Client: The target is large ribosomal subunit protein uL24 from Ruthia magnifica subsp. Calyptogena magnifica.

Target sequence: MKKIKLNDEVIIITGKNKDSTGAVIKVLDSKVLVEGLNLAKKHVRSNPNAGVTGGITEIEVPLAVSNVAIYNSATKKADRVGIRTNKDGIKERFFKSNNEVIV

Starting minibinder: GPDVRRFFRNLNKFLRVLRKSKNKEVRKVVRRIEAFIRYEKYENGSLENLSRSDLKDLLELAERSFERIKKKIKNKKDVKELKELTKEIKKAI

The two are predicted to dock like this:
């Protein structure tokens, strides 16, 4: 079971984006893409049929997973992911700081 | 292989339904999906080049995001339409 998954809220723990939060929109092997973070300007070809506006645009560049942590919105801090088995015998992720389930 | 044109035809309908909402959390879902699409278009040069795995990831992002905000969508017909669209999107994979 991966600790960081698609649609998780994460916080950047090092580098120029430190302390920024965002949702994971793609998981790669050792990297993640986080919506709104680690932007670089790229030239994108216009594609009106797909709704893509061309020209210079900002694209999220993948971040090393070691540079992010799960974000616990209840404590407003970076947290660690624990894995446990619930009453039904199903593995679930939880926030180590307060034992709340990560959905 | 996957039917990428059918996939995006139905995903665009899904986004159009979501864009009807002024709710901030629903608008965030639209932004997340659009960010994924921009990244893949840039990375692959064309959406037609997306792998089956990329399409599955995009569907998963859309489904999980929708489940978290579906109660914020007041129009029950829209909720039903969004659910049916995810099924149609999956068929294209």
């Amino acid at each position: 079971m991966k600790k960081i998954k698609l649609n998780d809220e994460v916080i950047i723990i090092t580098g120029k984006n430190k302390d920024s939060t965002g949702a994971v929109i793609k998981v790669l092997d050792s990297k993640v893409l986080v919506e709104g973070l680690n932007l670089a300007k790229k030239h994108v070809r216009s594609n009106p049929n797909a709704g893509v506006t061309g020209g210079i645009t900002e694209i999220e560049v993948p971040l090393a997973v070691s540079n992010v942590a799960i974000y616990n919105s209840a404590t407003k801090k970076a947290d660690r992911v624990g894995i446990r088995t619930n009453k039904d015998g199903i593995k679930e992720r939880f926030f180590k700081s307060n034992n709340e389930v990560i959905v | 292989g996957p039917d990428v044109r059918r996939f995006f035809r139905n995903l665009n309908k899904f986004l159009r339904v979501l864009r009807k909402s002024k709710n901030k959390e629903v608008r965030k879902v639209v932004r997340r999906i659009e960010a994924f699409i921009r990244y893949e278009k840039y990375e692959n040069g064309s959406l037609e080049n997306l792998s089956r795995s990329d399409l599955k990831d995009l569907l998963e992002l859309a489904e999980r995001s929708f489940e978290r905000i579906k109660k914020k969508i007041k129009n029950k017909k829209d909720v039903k339409e969004l659910k049916e669209l995810t099924k149609e999107i999956k068929k294209a994979i």

Consultant: Every structure and outcome here reflects a computed view of the interface, not a lab measurement.

Client: True or false: F36Y with Y42E changes the starting design's binding very little.

Consultant: False; predicted binding deteriorates sharply. On binder helix 2, F36 rests against target K26 and Y42 against target K42, but the mutant cannot be placed reliably. Either substitution could be responsible. The start remains the reference, our best design so far.

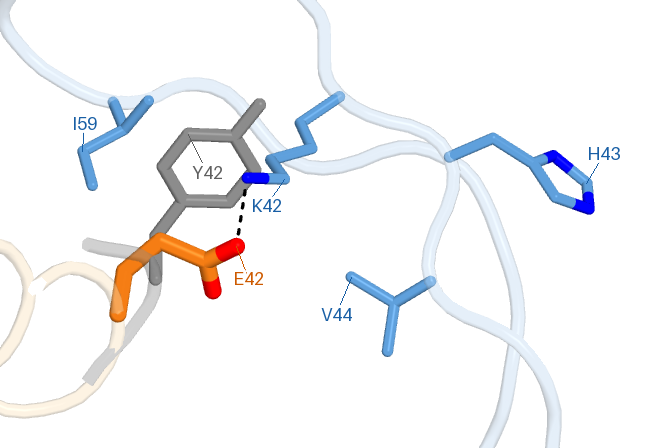
Y42E beside target K42, H43, V44 and I59, with the old side chain gray, the new one orange and target residues blue. Throughout, dashed lines are the polar contacts of just the one model drawn; the discussion ignores those that don't recur across predictions.

Client: Would E40Y tighten or loosen the grip on the target?

Consultant: Loosen it, the prediction says. E40, on helix 2, forms a salt bridge with target K26. Tyrosine still touches that lysine and hydrogen-bonds to it, which apparently cannot replace the pairing of opposite charges.

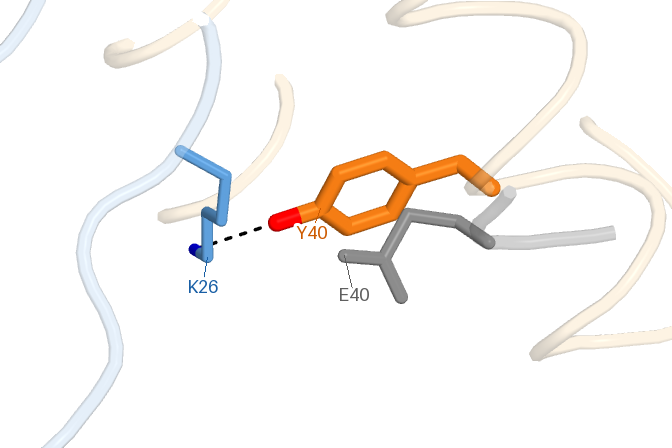
E40Y beside target K26.

Client: True or false: D57T with S65L would boost affinity.

Consultant: False; predicted affinity goes down. Helix 3 loses the salt bridge from D57 to target K26 and the hydrogen bond from S65 to target N7. Threonine only grazes target L6, and leucine hardly reaches N7. Either polar loss could matter.

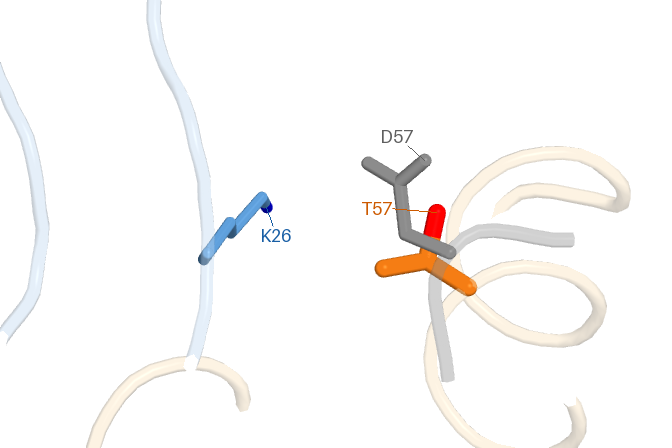
D57T beside target K26.

Client: Does the L61A mutant hold on as well as the reference?

Consultant: No, it is predicted to hold less well. L61, on helix 3, nestles against target L6, N7 and I25. The mutant has no dependable pose, but alanine is plausibly too small to fill that space.

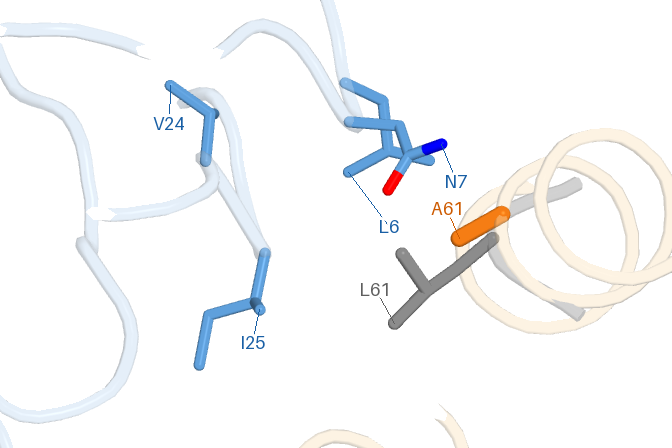
L61A laid onto the reference pose, with target L6, N7, V24 and I25.

Client: Is the interaction likely to be reinforced by D54E with F66Y?

Consultant: No, it is predicted to stay much as is. On helix 3, the salt bridge from D54 to target K26 dwindles to a glancing contact, suggesting that this bridge is dispensable. Neither ring at binder position 66 steadily touches the target.

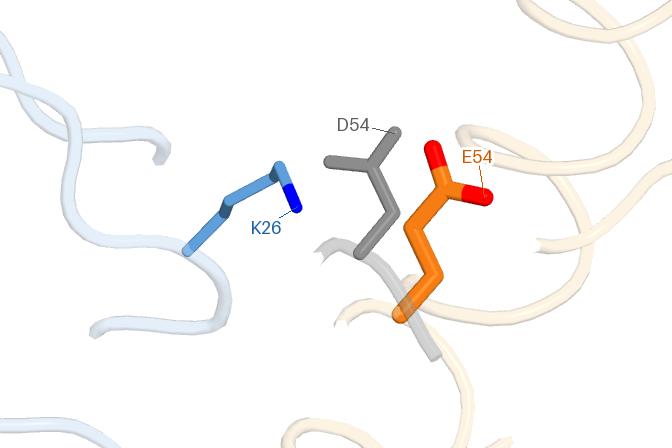
D54E beside target K26.

Client: True or false: F36D changes binding very little.

Consultant: False; computed binding deteriorates greatly, and no trustworthy pose emerges. Aspartate might seem a natural partner for target K26, but F36 probably supplies nonpolar contact with the lysine's hydrocarbon stem, which a short, charged side chain cannot.

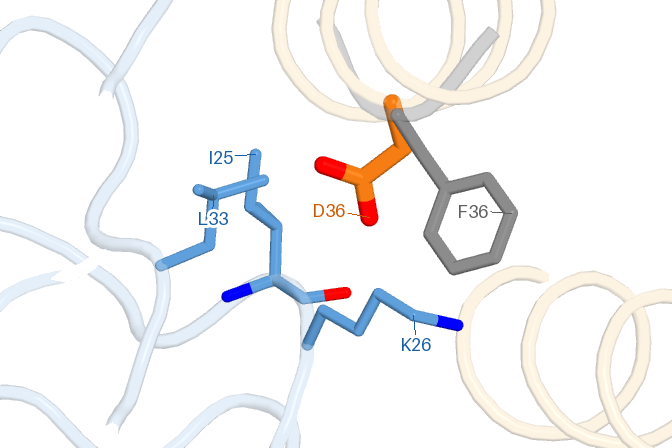
F36D laid onto the reference pose, with target I25, K26 and L33.

Client: Would Y39V with R64F tighten or loosen the grip?

Consultant: Neither, going by the prediction. On helix 2, Y39 touches target K26, L33, I59 and P62, while valine keeps only L33. On helix 3, R64 hydrogen-bonds to the backbone of target L6 and V103, while phenylalanine lies against target N7 and V103. The effects could be small or could cancel.

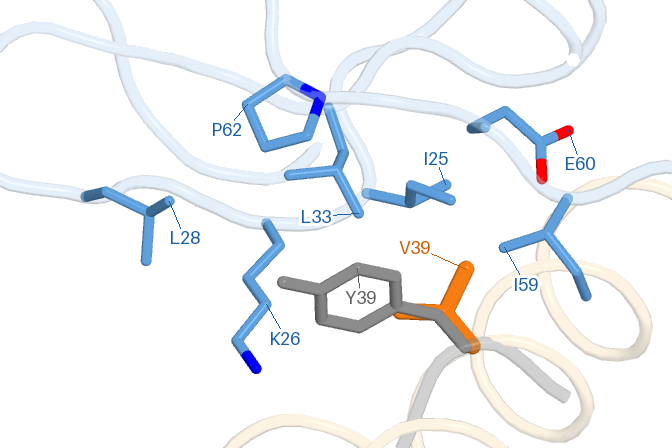
Y39V among target residues including K26, L33, I59 and P62.

Client: True or false: R64N would boost affinity.

Consultant: True, predicted affinity rises greatly, and this mutant becomes the reference. Despite its backbone hydrogen bonds, R64 puts a positive charge near target R93. Asparagine instead sits against target N7 and hydrogen-bonds to it. Phenylalanine also removes the charge, without a gain alongside Y39V, so the short polar fit probably matters beyond any relief of repulsion.

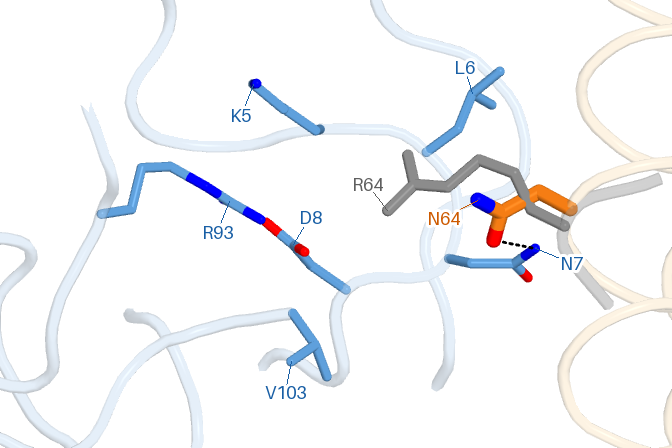
R64N among target residues including L6, N7, R93 and V103.

Client: With Y39V alone added, does the binder still hold on as well?

Consultant: Yes, about as well in the prediction. Valine keeps target L33 but loses I59 and P62. The pose shifts and binder E43 gains a salt bridge to target K26, which may compensate. The reference keeps Y39.

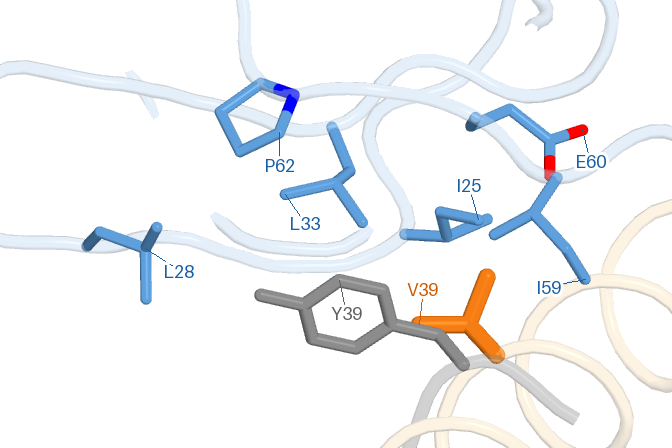
Y39V among target residues including L33, I59 and P62.

Client: Is the interaction likely to be reinforced by L61F with R68H?

Consultant: No, it is predicted to be badly undermined. In the reference, L61 touches target I25, while R68, further along helix 3, lies against target N7 and hydrogen-bonds to the backbone of target V103. The mutant has no reliable placement, and this pair alone cannot apportion blame.

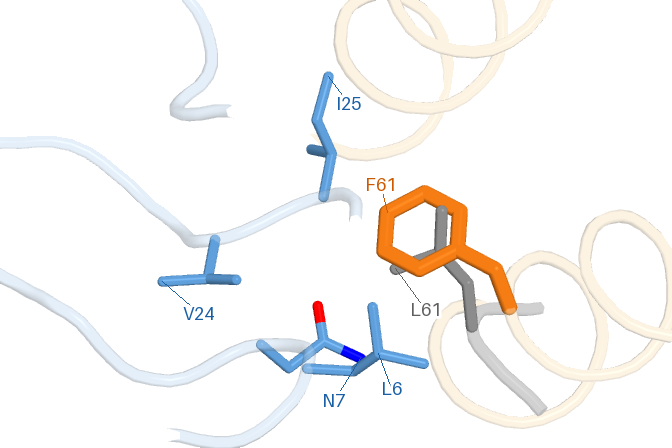
L61F beside target L6, N7, V24 and I25.

Client: True or false: L61F by itself changes binding very little.

Consultant: False; predicted binding deteriorates severely, again without a credible pose. So L61F is damaging even with R68 intact. Phenylalanine is hydrophobic too, but its rigid ring is probably too bulky for leucine's place against target I25.

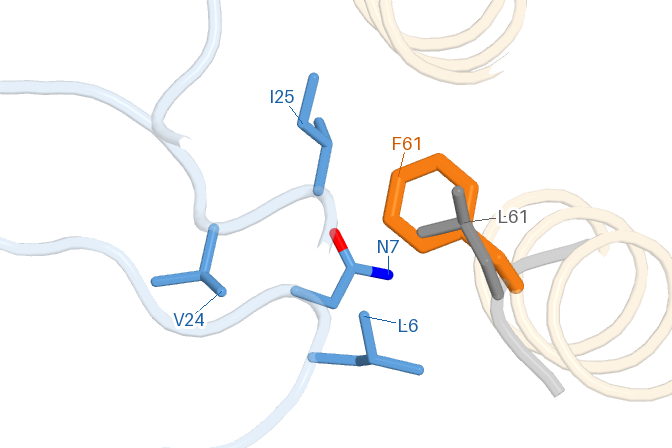
L61F with target L6, N7, V24 and I25.

Client: Would R32E with Y39Q tighten or loosen the grip?

Consultant: Loosen it greatly, by prediction. On helix 2, R32 lies across target A23, I25 and E35, and Y39 covers target L33, I59 and P62. The mutant's pose is uncertain. Glutamate may repel E35, and glutamine may suit the nonpolar patch poorly, but neither effect is isolated.

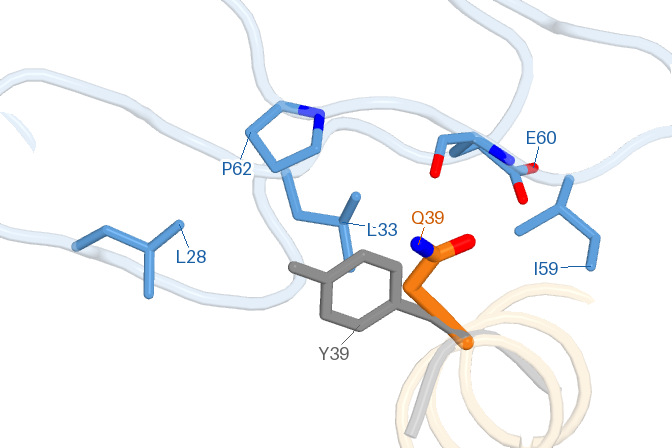
Y39Q laid onto the reference pose, with target L28, L33, I59, E60 and P62.

Client: True or false: K20R with N64D would boost affinity.

Consultant: True, predicted affinity goes up, and both substitutions enter the reference. Position 20, on helix 1, has no steady target contact either way. D64 keeps the hydrogen bond to target N7, and its negative charge may suit the neighborhood of target R93. The contacts don't settle which substitution helps.

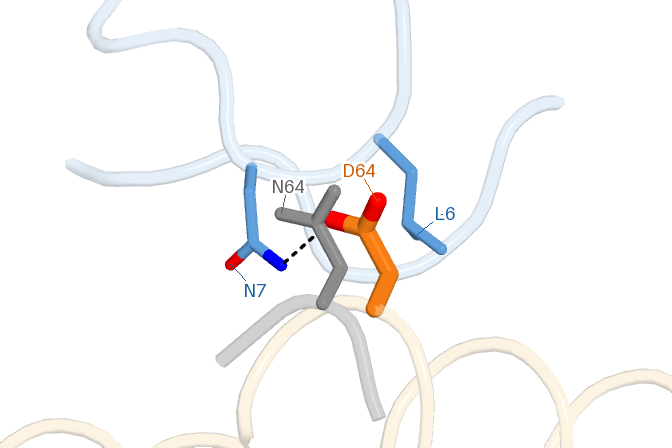
N64D beside target L6 and N7.

Client: Does the F36L mutant still hold on as well?

Consultant: Yes, and even better in the prediction, so it becomes the reference. Phenylalanine touches target I25 and K26, and leucine only K26, so the contacts don't explain the gain. Leucine may fit more comfortably while keeping the nonpolar character that aspartate lacks.

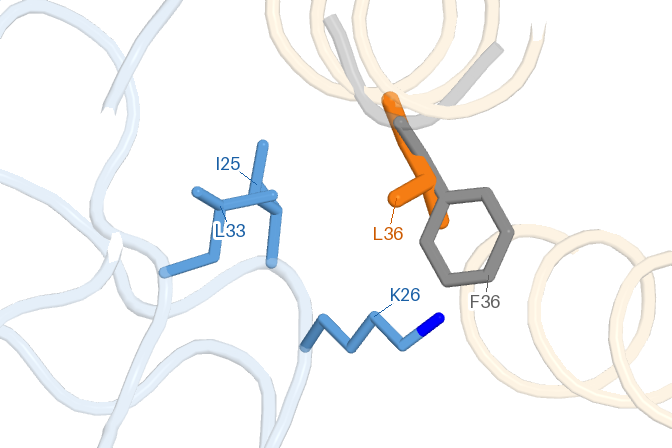
F36L beside target I25, K26 and L33.

Client: Is the interaction likely to be reinforced by Y39M with K41L?

Consultant: No, it is expected to stay about level. Methionine keeps target L33 and I59 but loses P62. Nearby on helix 2, leucine reaches target V44 and V52, whereas K41 has no steady partner. Binder E40 also loses its salt bridge to target K26, so gains and losses may balance.

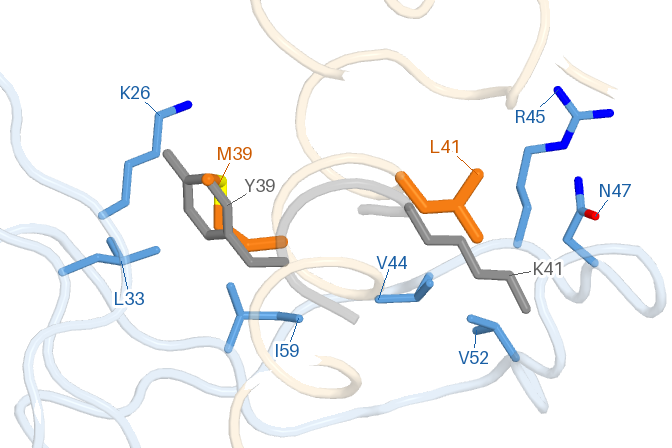
Y39M and K41L among target residues including L33, V44, V52 and I59.

Client: True or false: L61K changes binding very little.

Consultant: False; modelled binding deteriorates steeply. Lysine keeps leucine's contact with target I25, adds target L6, and hydrogen-bonds to target N7 and the V24 backbone. Those additions probably fail to repay the cost of drawing a charge away from water into a snug site.

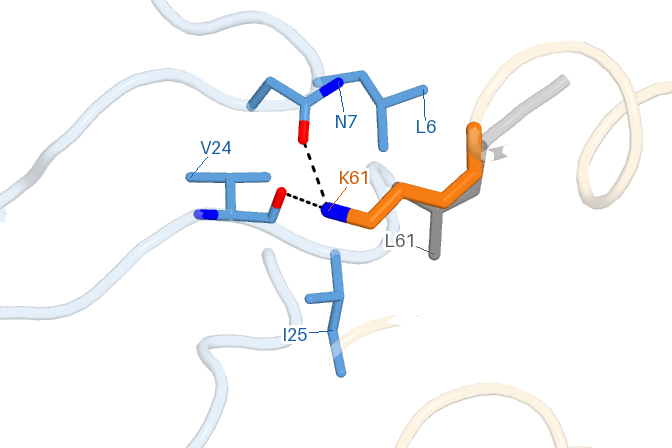
L61K beside target L6, N7, V24 and I25.

Client: Would R32Y tighten or loosen the grip?

Consultant: Likely neither, as computed. Tyrosine loses arginine's hydrogen bond to target N7 but still covers target A23, I25 and E35. That suggests coverage matters more here than the positive charge.

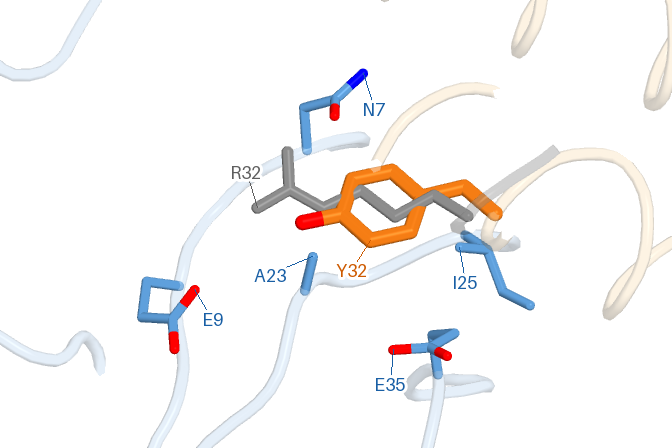
R32Y beside target N7, E9, A23, I25 and E35.

Client: True or false: L61T would boost affinity.

Consultant: False; predicted affinity falls a long way. Threonine touches target L6 instead of I25. Shorter and more polar than leucine, it probably leaves the site poorly filled.

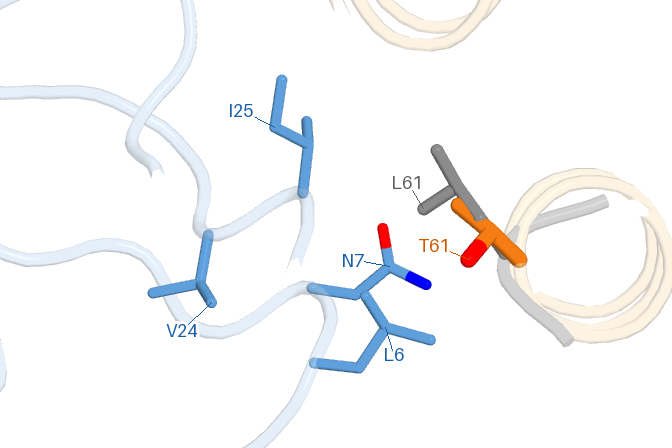
L61T beside target L6, N7, V24 and I25.

Client: Does the mutant with K41A and R68Q hold on as well as the reference?

Consultant: Yes, about as well, the prediction says. Glutamine stays against target N7 but drops arginine's hydrogen bond to the target's V103 backbone. Alanine, replacing an unengaged lysine, just brushes target V44. Binder F8 and N12 gain contacts around target N49 and A50, possibly offsetting the loss. Neither substitution is kept.

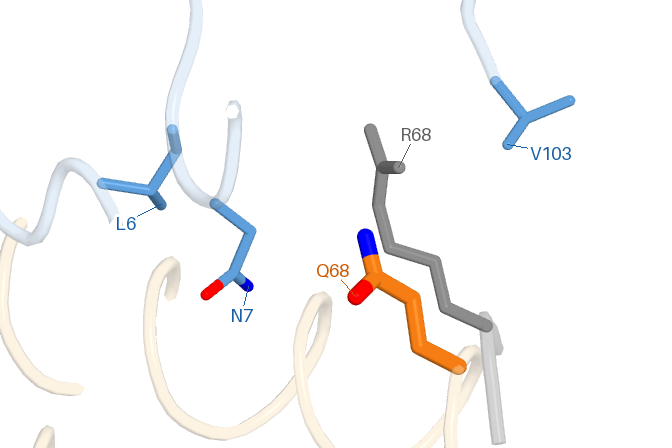
R68Q beside target L6, N7 and V103.

Client: Which design comes out best overall?

Consultant: The one carrying K20R, F36L and R64D relative to the start. It is predicted to bind far better than the starting design, with a confidently modelled interface.

Its sequence: GPDVRRFFRNLNKFLRVLRRSKNKEVRKVVRRIEALIRYEKYENGSLENLSRSDLKDLLELAEDSFERIKKKIKNKKDVKELKELTKEIKKAI

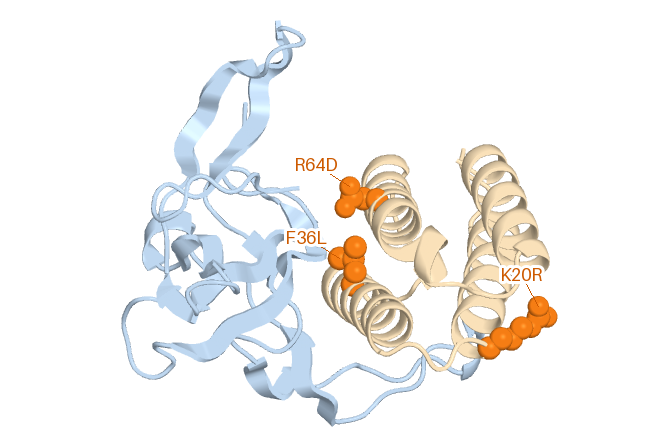
The whole final complex, with the target pale blue, the binder pale orange and the side chains of K20R, F36L and R64D as orange spheres.

Client: So what does this target want from a binder?

Consultant: The predictions favor nonpolar contact from binder helices 2 and 3 around target I25 and K26, with polar partners alongside. Binder position 61 looks especially demanding: leucine beats alanine plainly, and phenylalanine, lysine and threonine by a wide margin. At binder position 36, leucine is preferred to phenylalanine, and aspartate fares far worse.

Near target N7, they favor a short hydrogen-bonding side chain at binder position 64: asparagine, or aspartate as seen together with K20R. They also favor keeping binder E40 paired with target K26. Binder D57 and S65, facing target K26 and N7 respectively, look worth retaining, though they are only assessed together.

There is more freedom elsewhere on the binder. Position 32 accepts arginine or tyrosine across target A23, I25 and E35, and position 39 accepts tyrosine, valine or, alongside K41L, methionine against target L33. The predictions argue against combining R32E with Y39Q or F36Y with Y42E, against arginine at 64 near target R93, and against trading the fit of L61 for extra hydrogen bonds.